# Designing a minibinder against a Brachyspira glycosyltransferase

The target was a glycosyltransferase family 2 protein from Brachyspira hyodysenteriae.

Target sequence: MIKVSVIIPVYNAEKYIEKCLDSVINQTLREIEIICIDDCSTDNSYSILEIYSKKDSRIIVQKNSVNSGSGFSRNIALSKANGEYIGFVDSDDFIDKNYYEYLYNTAKKYNTDMCFTLNWREGKEDYVYEMEYKNENDYFLDFDINTILSLYGYMSVKNNRSSCLASFSIWNRIFSRNMIKKNNITFTTSSLAQDYFFLLEFLAYNPKISYNSNALYYYRLNINSAIHKKRHTDEIVSNLSKMFDRLFNIYYNNSIDSIMYILDRMTSFIFEYYKNSNDKQFLYDELNKNIIDIVKDRKYILPNNSFLRKVYICFIEKNKKKYLDNILIGYNFTRKIVPRFILNMLRKRNLFL

Starting binder: MKFKSNEELLEYLEENEDEIFEEFEEFVKENFGMDPEELKEFGKVVNKLRELGFNKEDSPKVSLMYRMIDEFHDYLFFKLFFG

The predicted pose of the binder on its target:
């Protein structure tokens, strides 16, 4: 029985893919399959994948006919996966030899649908050494969906130091394949935040979650990796809208009350893009459509001091763009001063350069 | 607005810097799960990554520190102007 299906999207990774594959092949957890999807590479990546698949029968290789993006490649791999759990490894990264054994054993120990770690190194040729936090080796996150979703927002659980996830990444965890398939959870192909949407959709089904502090992932840094295709603000807002509509329908059909925290996070993201948008009417309409109408239709009670309530007031009283602009004026006022103050405050304490 | 100028806001922040730092530590603990000792060690790693030339678009850890700063700014904005 395959315990973990390891999904590796590959595009022009000839320099790194061998180290990545060697780290997965040499896992102490032997009951794995390795699904590599080559996204129409123009370098030697595909040839390297073919050589490896001949050496190790656990490796499955497929090539896309055109460059389609990592979300598309991951969806193909998900359709082929037969493991009890799914893991994701980027082709320029690598993992410690015990990585999947730690995650799998912890997930089975607590019978969970997801297991994650916060233990990773970042670097290029020489990985940055960091002092390991002294934490418990593993535990079960005994929380309901409302608590779990607030851990991905602005709130953390006081008694659980791993409750605030360091990122919304997928590479630092394993996921129940049955939950992915049962609920038809897939990656979007049109969004920079594909990992974020996938993770949030998985969480919307109220998974049982465990944590392991020892599973170690090596994240490769590239100084130029942040130079990506610029995304149009309207596309980002439209993708967020679609994701939250989907999550809303899941919660509505399951009578889960946690949507308010997701709506508050959605409002904060859209507001960030609203302030910088050249098409403020489009963003105003999307906010009204996807947040205000949902809140009004459901008669949800908003906290008086929530960001969502302030935006909701703007859109209930149609043509109150001036009020939203006044919030932006105050916000922009503080943005001139407060972040630099915070940076200097942290610098004085050696917490930021 | 509670403050009439950038100078008045900055003076308030500077007069209360130690208290604001304690609020930052509590905010990070409550919202990011790092106690003050863990935050100190995290900052050392972020600083090393930034010395190597990595920025928030490159590094998940550098990006997380900027997220802490931005979310804390939003916290302070609402506390100072709507609290």
């Amino acid at each position: 029985m395959i315990k973990v299906s390891v999904i590796i999207p590959v595009y022009n990774a000839e320099k790194y893919i061998e180290k990545c594959l060697d780290s997965v092949i040499n896992q102490t957890l032997r009951e794995i399959e390795i699904i590599c999807i080559d996204d129409c590479s123009t370098d030697n990546s595909y040839s390297i994948l073919e050589i490896y698949s001949k050496k190790d029968s656990r490796i499955i290789v497929q090539k896309n006919s055109v460059n389609s993006g990592s979300g598309f490649s991951r969806n193909i791999a998900l359709s082929k996966a037969n493991g009890e759990y799914i893991g994701f490894v980027d082709s320029d990264d690598f993992i410690d030899k015990n990585y999947y054994e730690y995650l799998y054993n912890t997930a089975k120990k607590y019978n969970t649908d997801m297991c994650f770690t916060l233990n990773w190194r970042e670097g290029k040729e020489d990985y940055v050494y960091e002092m390991e936090y002294k934490n418990e080796n593993d535990y079960f996150l005994d929380f309901d969906i409302n608590t779990i979703l607030s851990l991905y927002g602005y709130m953390s659980v006081k008694n659980n130091r791993s409750s605030c996830l360091a990122s919304f990444s997928i590479w630092n965890r394993i996921f129940s394949r049955n939950m992915i398939k049962k609920n038809n959870i897939t990656f979007t192909t049109s969004s920079l935040a594909q990992d974020y949407f996938f993770l949030l959709e998985f969480l919307a089904y109220n998974p049982k979650i465990s944590y392991n502090s020892n599973a170690l992932y090596y994240y490769r840094l590239n100084i130029n990796s942040a130079i990506h295709k610029k995304r149009h603000t309207d596309e980002i807002v439209s993708n967020l809208s679609k994701m939250f509509d989907r999550l809303f329908n899941i919660y509505y059909n399951n009578s889960i009350d946690s949507i308010m925290y997701i709506l508050d996070r959605m409002t904060s993201f859209i507001f960030e893009y609203y302030k910088n948008s050249n098409d403020k009417q489009f963003l105003y309409d999307e906010l009204n459509k996807n947040i205000i109408d949902i809140v009004k239709d459901r008669k949800y009670i908003l906290p008086n001091n929530s960001f969502l309530r302030k935006v909701y007031i703007c859109f209930i009283e149609k043509n109150k763009k001036k009020y939203l602009d006044n919030i932006l004026i105050g916000y922009n006022f503080t943005r001139k001063i407060v972040p630099r103050f915070i940076l200097n405050m942290l610098r004085k304490r050696n917490l930021f350069l | 607005m509670k403050f009439k100028s950038n100078e008045e806001l900055l003076e308030y922040l500077e007069e209360n810097e130690d208290e604001i730092f304690e609020e930052f530590e509590e905010f990070v603990k409550e919202n990011f799960g790092m106690d003050p000792e863990e935050l100190k060690e995290f900052g050392k790693v972020v600083n090393k990554l930034r010395e190597l030339g990595f920025n928030k678009e490159d590094s998940p850890k550098v990006s997380l520190m900027y997220r802490m700063i931005d979310e804390f700014h939003d916290y302070l904005f609402f506390k100072l102007f709507f609290g």

Each effect reported here rests on a computed assessment of a predicted structure, and nothing was measured.

## Contacts across the three helices

We began with p.Ile20Tyr/p.Gly43Asp/p.Arg50Val. Binder Ile20 lay against target Phe341 and Met345, Gly43 grazed Leu351, and Arg50 touched Phe352 and hydrogen-bonded to the Leu353 backbone. (Residues numbered above 83 always belong to the target.) Predicted affinity was lower. The binder shifted, Tyr20 kept only Phe341, and Val50 held nothing, perhaps loosening the grip on the target's tail.

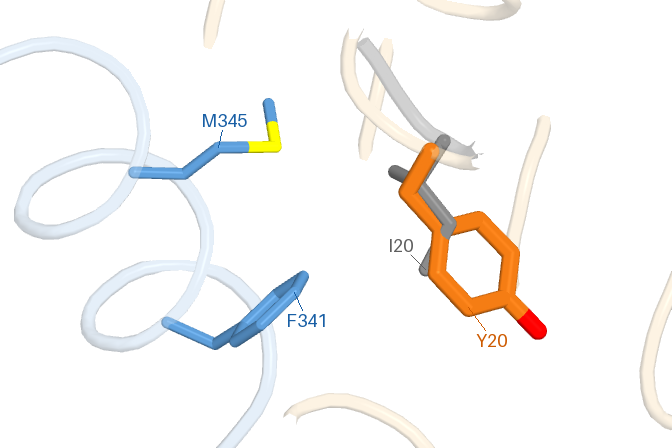
The p.Ile20Tyr site beside Phe341 and Met345, with the old side chain gray, the new one orange and target residues blue. Only one of the repeated predictions is pictured each time, with dashes for its possible hydrogen bonds; some don't hold up in repeat predictions, and the text doesn't count them.

Next came p.Leu49Lys/p.Glu71Asp, where Leu49 had rested on target Glu122 and Val128, and Glu71 on Tyr154. This variant was predicted to stabilize the complex and became the parent sequence. The binder settled differently, Asp71 lost contact, and Lys49 formed a salt bridge with Glu130. A positive charge plausibly suited this acidic patch better than leucine.

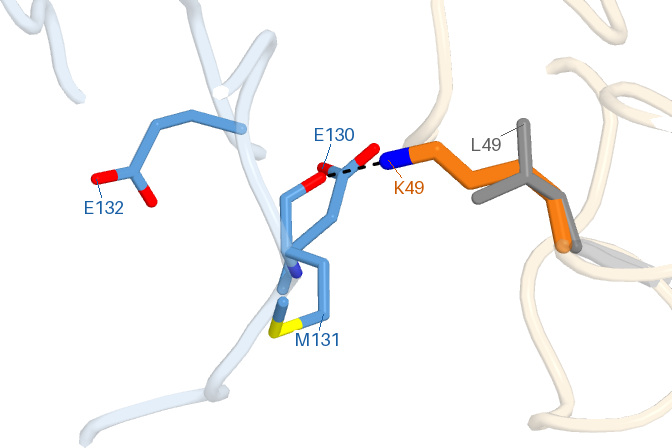
The p.Leu49Lys site near target Glu130.

In p.Lys61Arg/p.Met65Phe/p.Phe78Asp, Lys61 had no lasting partner, Met65 touched target Phe352, and Phe78 covered Asn305, Ser306, Phe307 and Lys310. Predicted affinity was higher, and all three edits were carried forward. Arg61 reached Tyr139, Phe65 added Leu346, and Asp78 gained a hydrogen bond to Ser306 and a salt bridge to Lys310. Aspartate seemed well matched to those polar groups, although its contribution was not isolated.

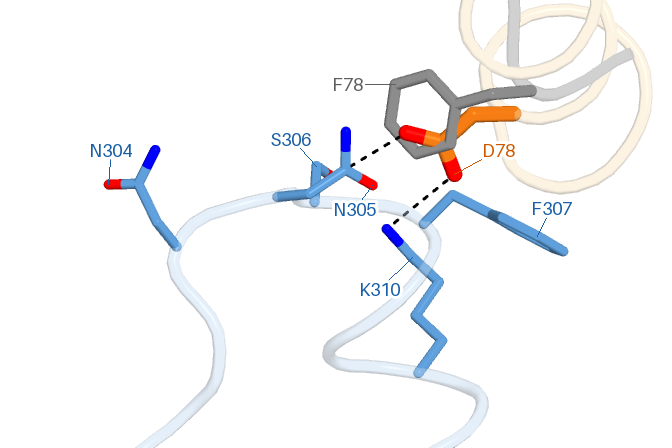
The p.Phe78Asp site with target Ser306, Phe307 and Lys310.

## Helix 1 and the neighbouring face of helix 3

The variant p.Asn6Glu/p.Glu14Leu/p.Arg67Phe replaced Asn6 on target Ile337, Glu14 on Phe341, and Arg67, which touched Tyr154 and bonded to the Ser150 backbone near the like-charged Arg265. Predicted affinity was essentially unchanged, so the parent sequence stayed. Glu6 paired with Lys336 and reached Phe333, Leu14 kept Phe341, and Phe67 kept only Tyr154. Gains and losses may have cancelled.

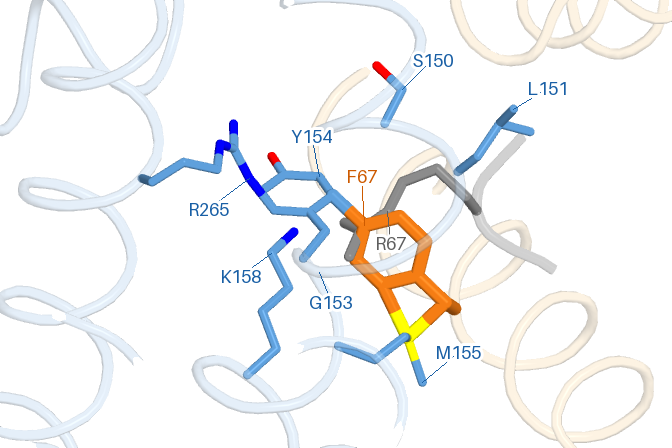
The p.Arg67Phe site with target Ser150, Tyr154 and Arg265.

With p.Leu9Ala/p.Ile69Thr, we turned to Leu9, nestled against target Phe333, Thr334 and Ile337, and Ile69, against Ile342, Leu343 and Leu346. The pair was predicted to destabilize the complex and was dropped. Ala9 hardly reached the target and Thr69 retained only Ile342, suggesting that this greasy surface needed larger nonpolar side chains.

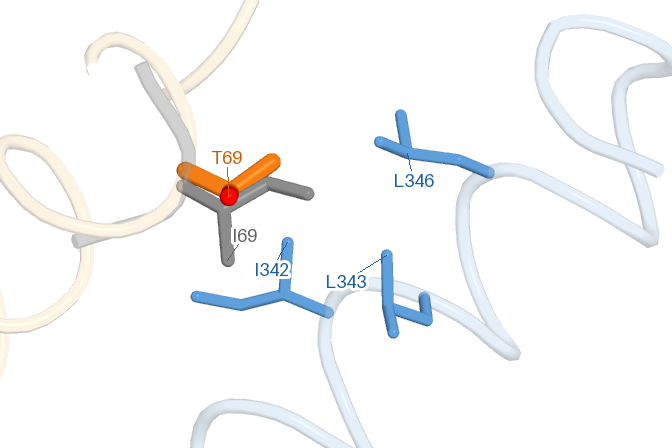
The p.Ile69Thr site facing target Ile342, Leu343 and Leu346.

Then came p.Glu14Gln/p.Phe21Leu/p.Phe65Tyr. Glu14 touched target Phe341, Phe21 spanned Met345, Leu346, Arg349 and Leu351, and Phe65 met Leu346 and Phe352. Predicted stability hardly moved, and the parent sequence stood. Gln14 kept its contact and Leu21 lost both target leucines, while Tyr65 added a hydrogen bond to the Leu351 backbone, possibly compensating.

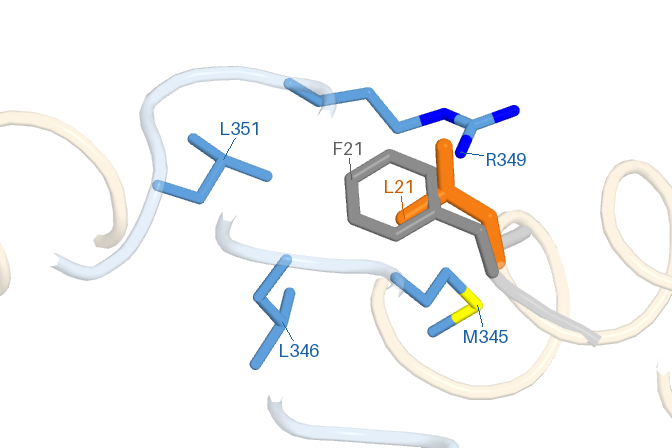
The p.Phe21Leu site with target Met345, Leu346, Arg349 and Leu351.

In p.Arg67Gln/p.Phe72Tyr, Arg67 again started beside target Ser150, Tyr154 and Arg265, while Phe72 leaned on Ile342. The variant left predicted affinity about level and was not kept. Gln67 moved to Tyr152, and Tyr72 still met Ile342. Arginine thus looked dispensable at 67, perhaps because repulsion offset its hydrogen bond.

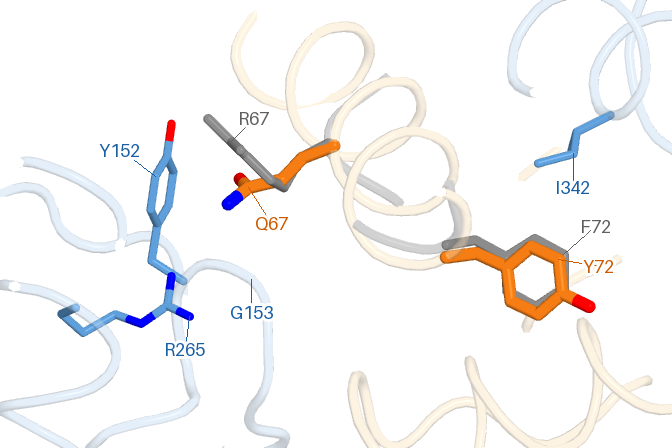
The p.Arg67Gln/p.Phe72Tyr sites with target Tyr152, Arg265 and Ile342.

For p.Leu13Phe/p.Leu52Phe, Leu13 sat on target Val338 and Phe341, whereas Leu52 had no regular partner. No clear change in affinity was predicted, and we kept the parent sequence. Phe13 preserved both contacts, and Phe52 gained Tyr127 and Tyr129, including a backbone hydrogen bond. The contacts did not explain why this brought no benefit.

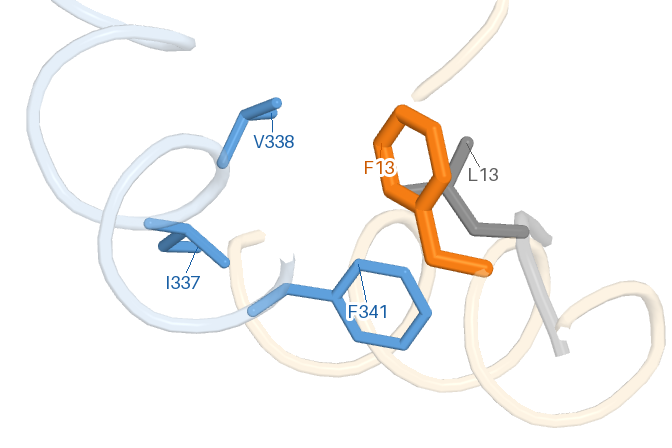
The p.Leu13Phe site against target Val338 and Phe341.

The edits p.Ser5Arg/p.Asn31Tyr replaced a serine that brushed target Phe333 and an asparagine with no stable contact. The predicted effect was neutral, and neither was retained. The binder shifted and Tyr31 found Tyr152, but Arg5 stayed marginal and binder Asp74 lost Phe307, possibly an even trade.

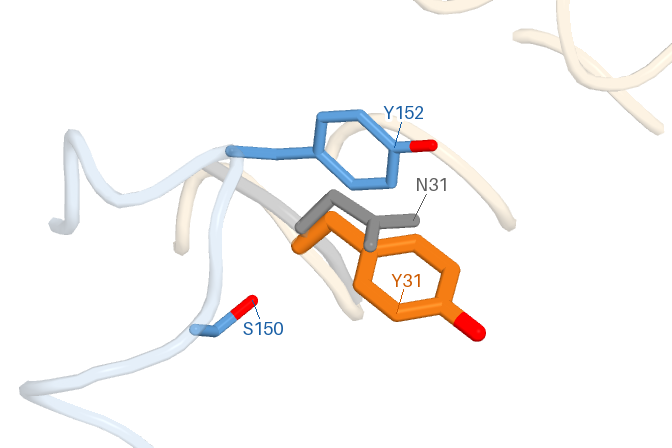
The p.Asn31Tyr site near target Ser150 and Tyr152.

## Helix 3 and the surrounding patches

Next was p.Phe65His/p.Phe72Asn/p.Asp78Asn. Phe65 touched target Leu346 and Phe352, Phe72 touched Ile342, and Asp78 engaged Ser306, Phe307 and Lys310. Predicted affinity fell, and the variant was discarded. His65 lost Leu346 but bonded to the Leu351 backbone, Asn72 stayed on Ile342, and Asn78 made hydrogen bonds but no salt bridge. Either the missing charge or the reduced hydrophobicity could have been responsible.

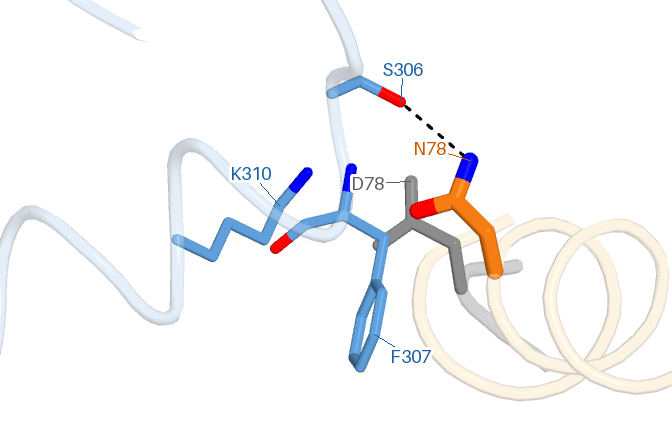
The p.Asp78Asn site with target Ser306, Phe307 and Lys310.

In p.Asn6His/p.Phe32Ile/p.Met68Gln, Asn6 rested on target Ile337, Phe32 skimmed Ser150, and Met68 lacked a consistent contact. Together the edits were predicted to stabilize the complex, giving a new parent sequence. His6 bonded to the Phe333 backbone and packed against Phe333, Lys336 and Ile337. Ile32 met Leu151, while Gln68 only grazed Tyr152 and Gly153. The unedited Arg61 also gained hydrogen bonds to the Leu118 and Trp120 backbones, so the benefit may have been partly indirect.

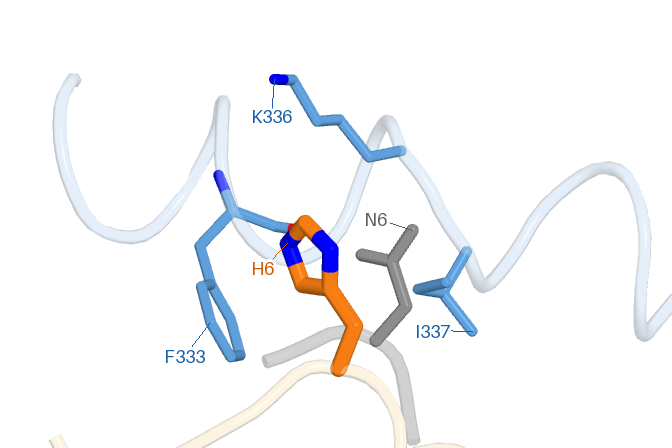
The p.Asn6His site with target Phe333, Lys336 and Ile337.

The variant p.Ile32Lys/p.Arg61Ile/p.Asp78Tyr altered Ile32 on target Leu151, Asp78 at Ser306 and Lys310, and Arg61, which held those two backbones, lay against Glu122 and paired with Glu130. Affinity was predicted to be lower, so the parent sequence remained. Lys32 and Ile61 both disengaged, and Tyr78 packed without polar bonds. Losing charge pairing at two separate sites was a likely cause.

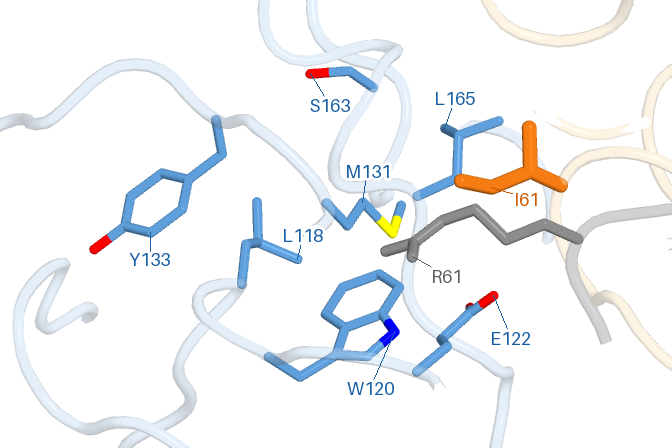
The p.Arg61Ile site near target Leu118, Trp120 and Glu122.

With p.Arg50Trp/p.Pro60Arg, we changed Arg50, on target Phe352 near the like-charged Arg347, and Pro60, tucked against Trp120, Glu122 and Tyr219. This was predicted to destabilize the complex severely and was rejected. The binder moved, leaving Trp50 barely at Lys158 and Arg60 on Phe143, paired with Asp142. Larger side chains may not have fitted the original arrangement.

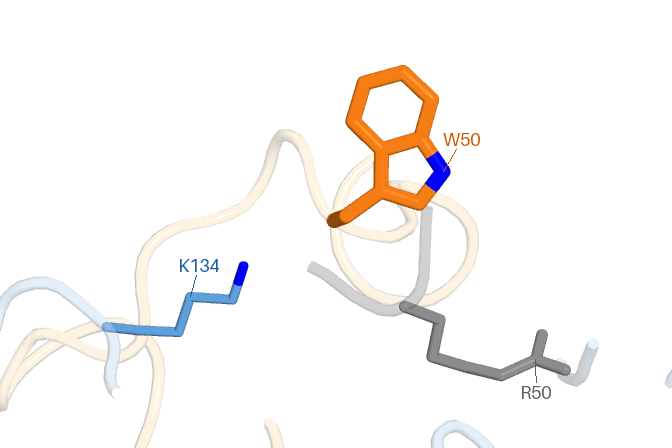
The p.Arg50Trp site with target Lys134.

In p.Phe21Tyr/p.Leu64Ile/p.Phe72Ala, Phe21 covered target Met345, Leu346, Arg349 and Leu351, Leu64 lightly touched the region around Tyr152 and Ala166, and Phe72 met Ile342. Lower predicted affinity ruled the variant out. Tyr21 lost Leu346, Ile64 reached Trp120 and Met155, and Ala72 scarcely touched Ile342. Since Leu21 had also lost Leu346 without evident cost, the missing ring at 72 seemed the likelier cause.

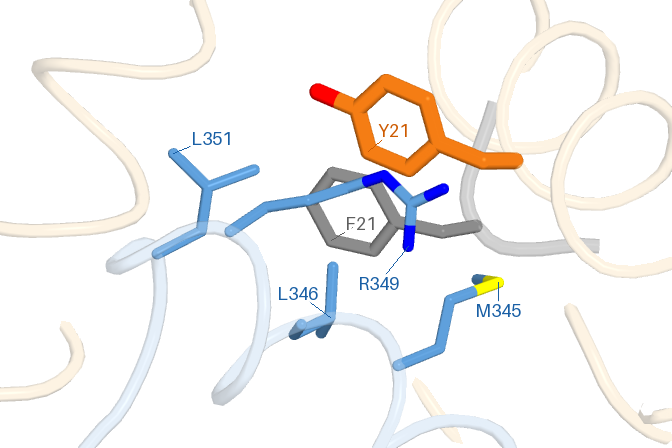
The p.Phe21Tyr site with target Met345, Leu346, Arg349 and Leu351.

## The binder's C-terminus and the Tyr331 surface

We then came to p.Leu10Ile/p.Phe77Ile/p.Phe81Ser. Leu10 touched target Ile337 and Phe341, Phe77 spread across Phe307, Ile327, Gly330, Tyr331 and Thr334, and Phe81 brushed Gly330. Predicted affinity declined, and the parent sequence was retained. The binder shifted, Ile10 lost Phe341, and Ile77 slid toward Arg335 and Val338. New hydrogen bonds from Ser81 to Gly330 and Thr334 apparently could not replace the lost packing.

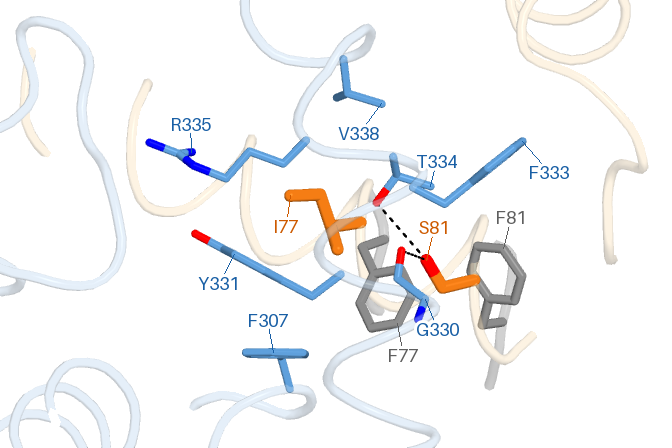
The p.Phe77Ile/p.Phe81Ser sites with target Phe307, Gly330, Tyr331 and Thr334.

In p.Gly33Gln/p.Phe77Gln/p.Phe81Tyr, Gly33 grazed target Ser156 and Arg161, while Phe77 and Phe81 began as before. Predicted affinity was far lower, and the edits were dropped. Gln33 barely met Leu151 and Tyr81 lay on Gly330. Gln77 bonded to Thr334 but lost Ile327, Gly330 and Tyr331, and binder Asp70 lost its salt bridge to Arg335. Both replacements at 77 suggested a need for the ring, though neither was tested alone.

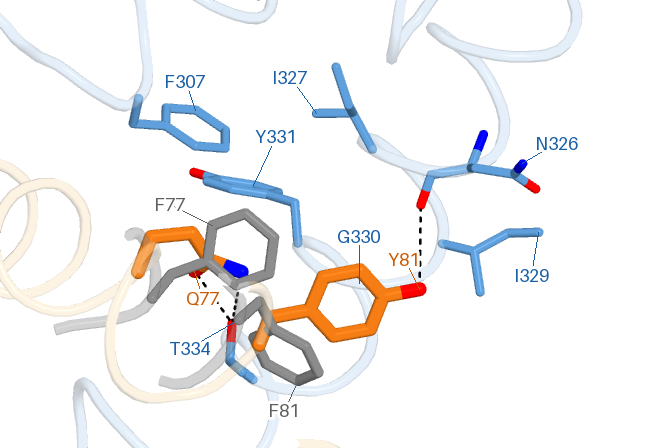
The p.Phe77Gln/p.Phe81Tyr sites with target Phe307, Ile327, Tyr331 and Thr334.

## The whole interface

The best design carried p.Asn6His/p.Phe32Ile/p.Leu49Lys/p.Lys61Arg/p.Met65Phe/p.Met68Gln/p.Glu71Asp/p.Phe78Asp. Its interface was modelled with confidence, and its predicted affinity was far higher than the starting binder's.

Final binder: MKFKSHEELLEYLEENEDEIFEEFEEFVKENIGMDPEELKEFGKVVNKKRELGFNKEDSPRVSLFYRQIDDFHDYLFDKLFFG

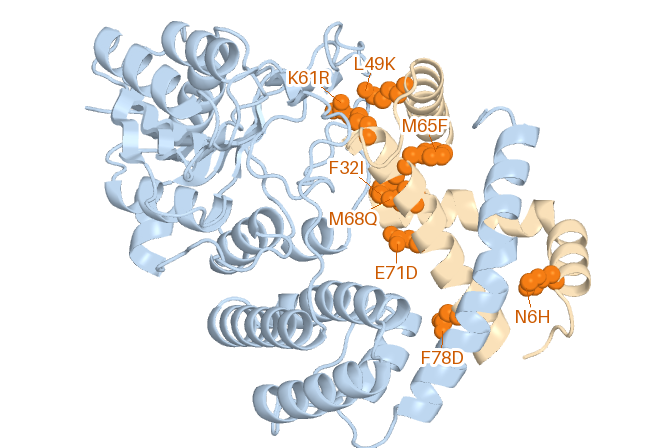
The final complex, with the target pale blue, the binder pale orange and the changed side chains as orange spheres.

So what did this target want? Edits always came in groups, so the preferences at single positions remained inferences. The predictions favored a hydrophobic core against the target's helical stretch from Ile327 to Leu346, built from binder Leu9, Leu10, Leu13, Ile20, Phe21, Ile69 and aromatic rings at 72 and 77. His73 and Asp74 added hydrogen bonds there in both the starting and final models.

Around that core, they favored complementary charges: Lys49 and Arg61 toward target Glu122 and Glu130, and Asp78 toward Ser306 and Lys310. His6 on Phe333, Ile32 on Leu151 and an aromatic residue at 65 on Phe352 accompanied predicted gains, while positions 14 and 67 appeared tolerant.

The predictions argued against shrinking the core residues or making them polar, removing the charges at 61 and 78, and replacing Arg50 or Pro60. Extra contacts at the rim did not by themselves reliably raise predicted affinity.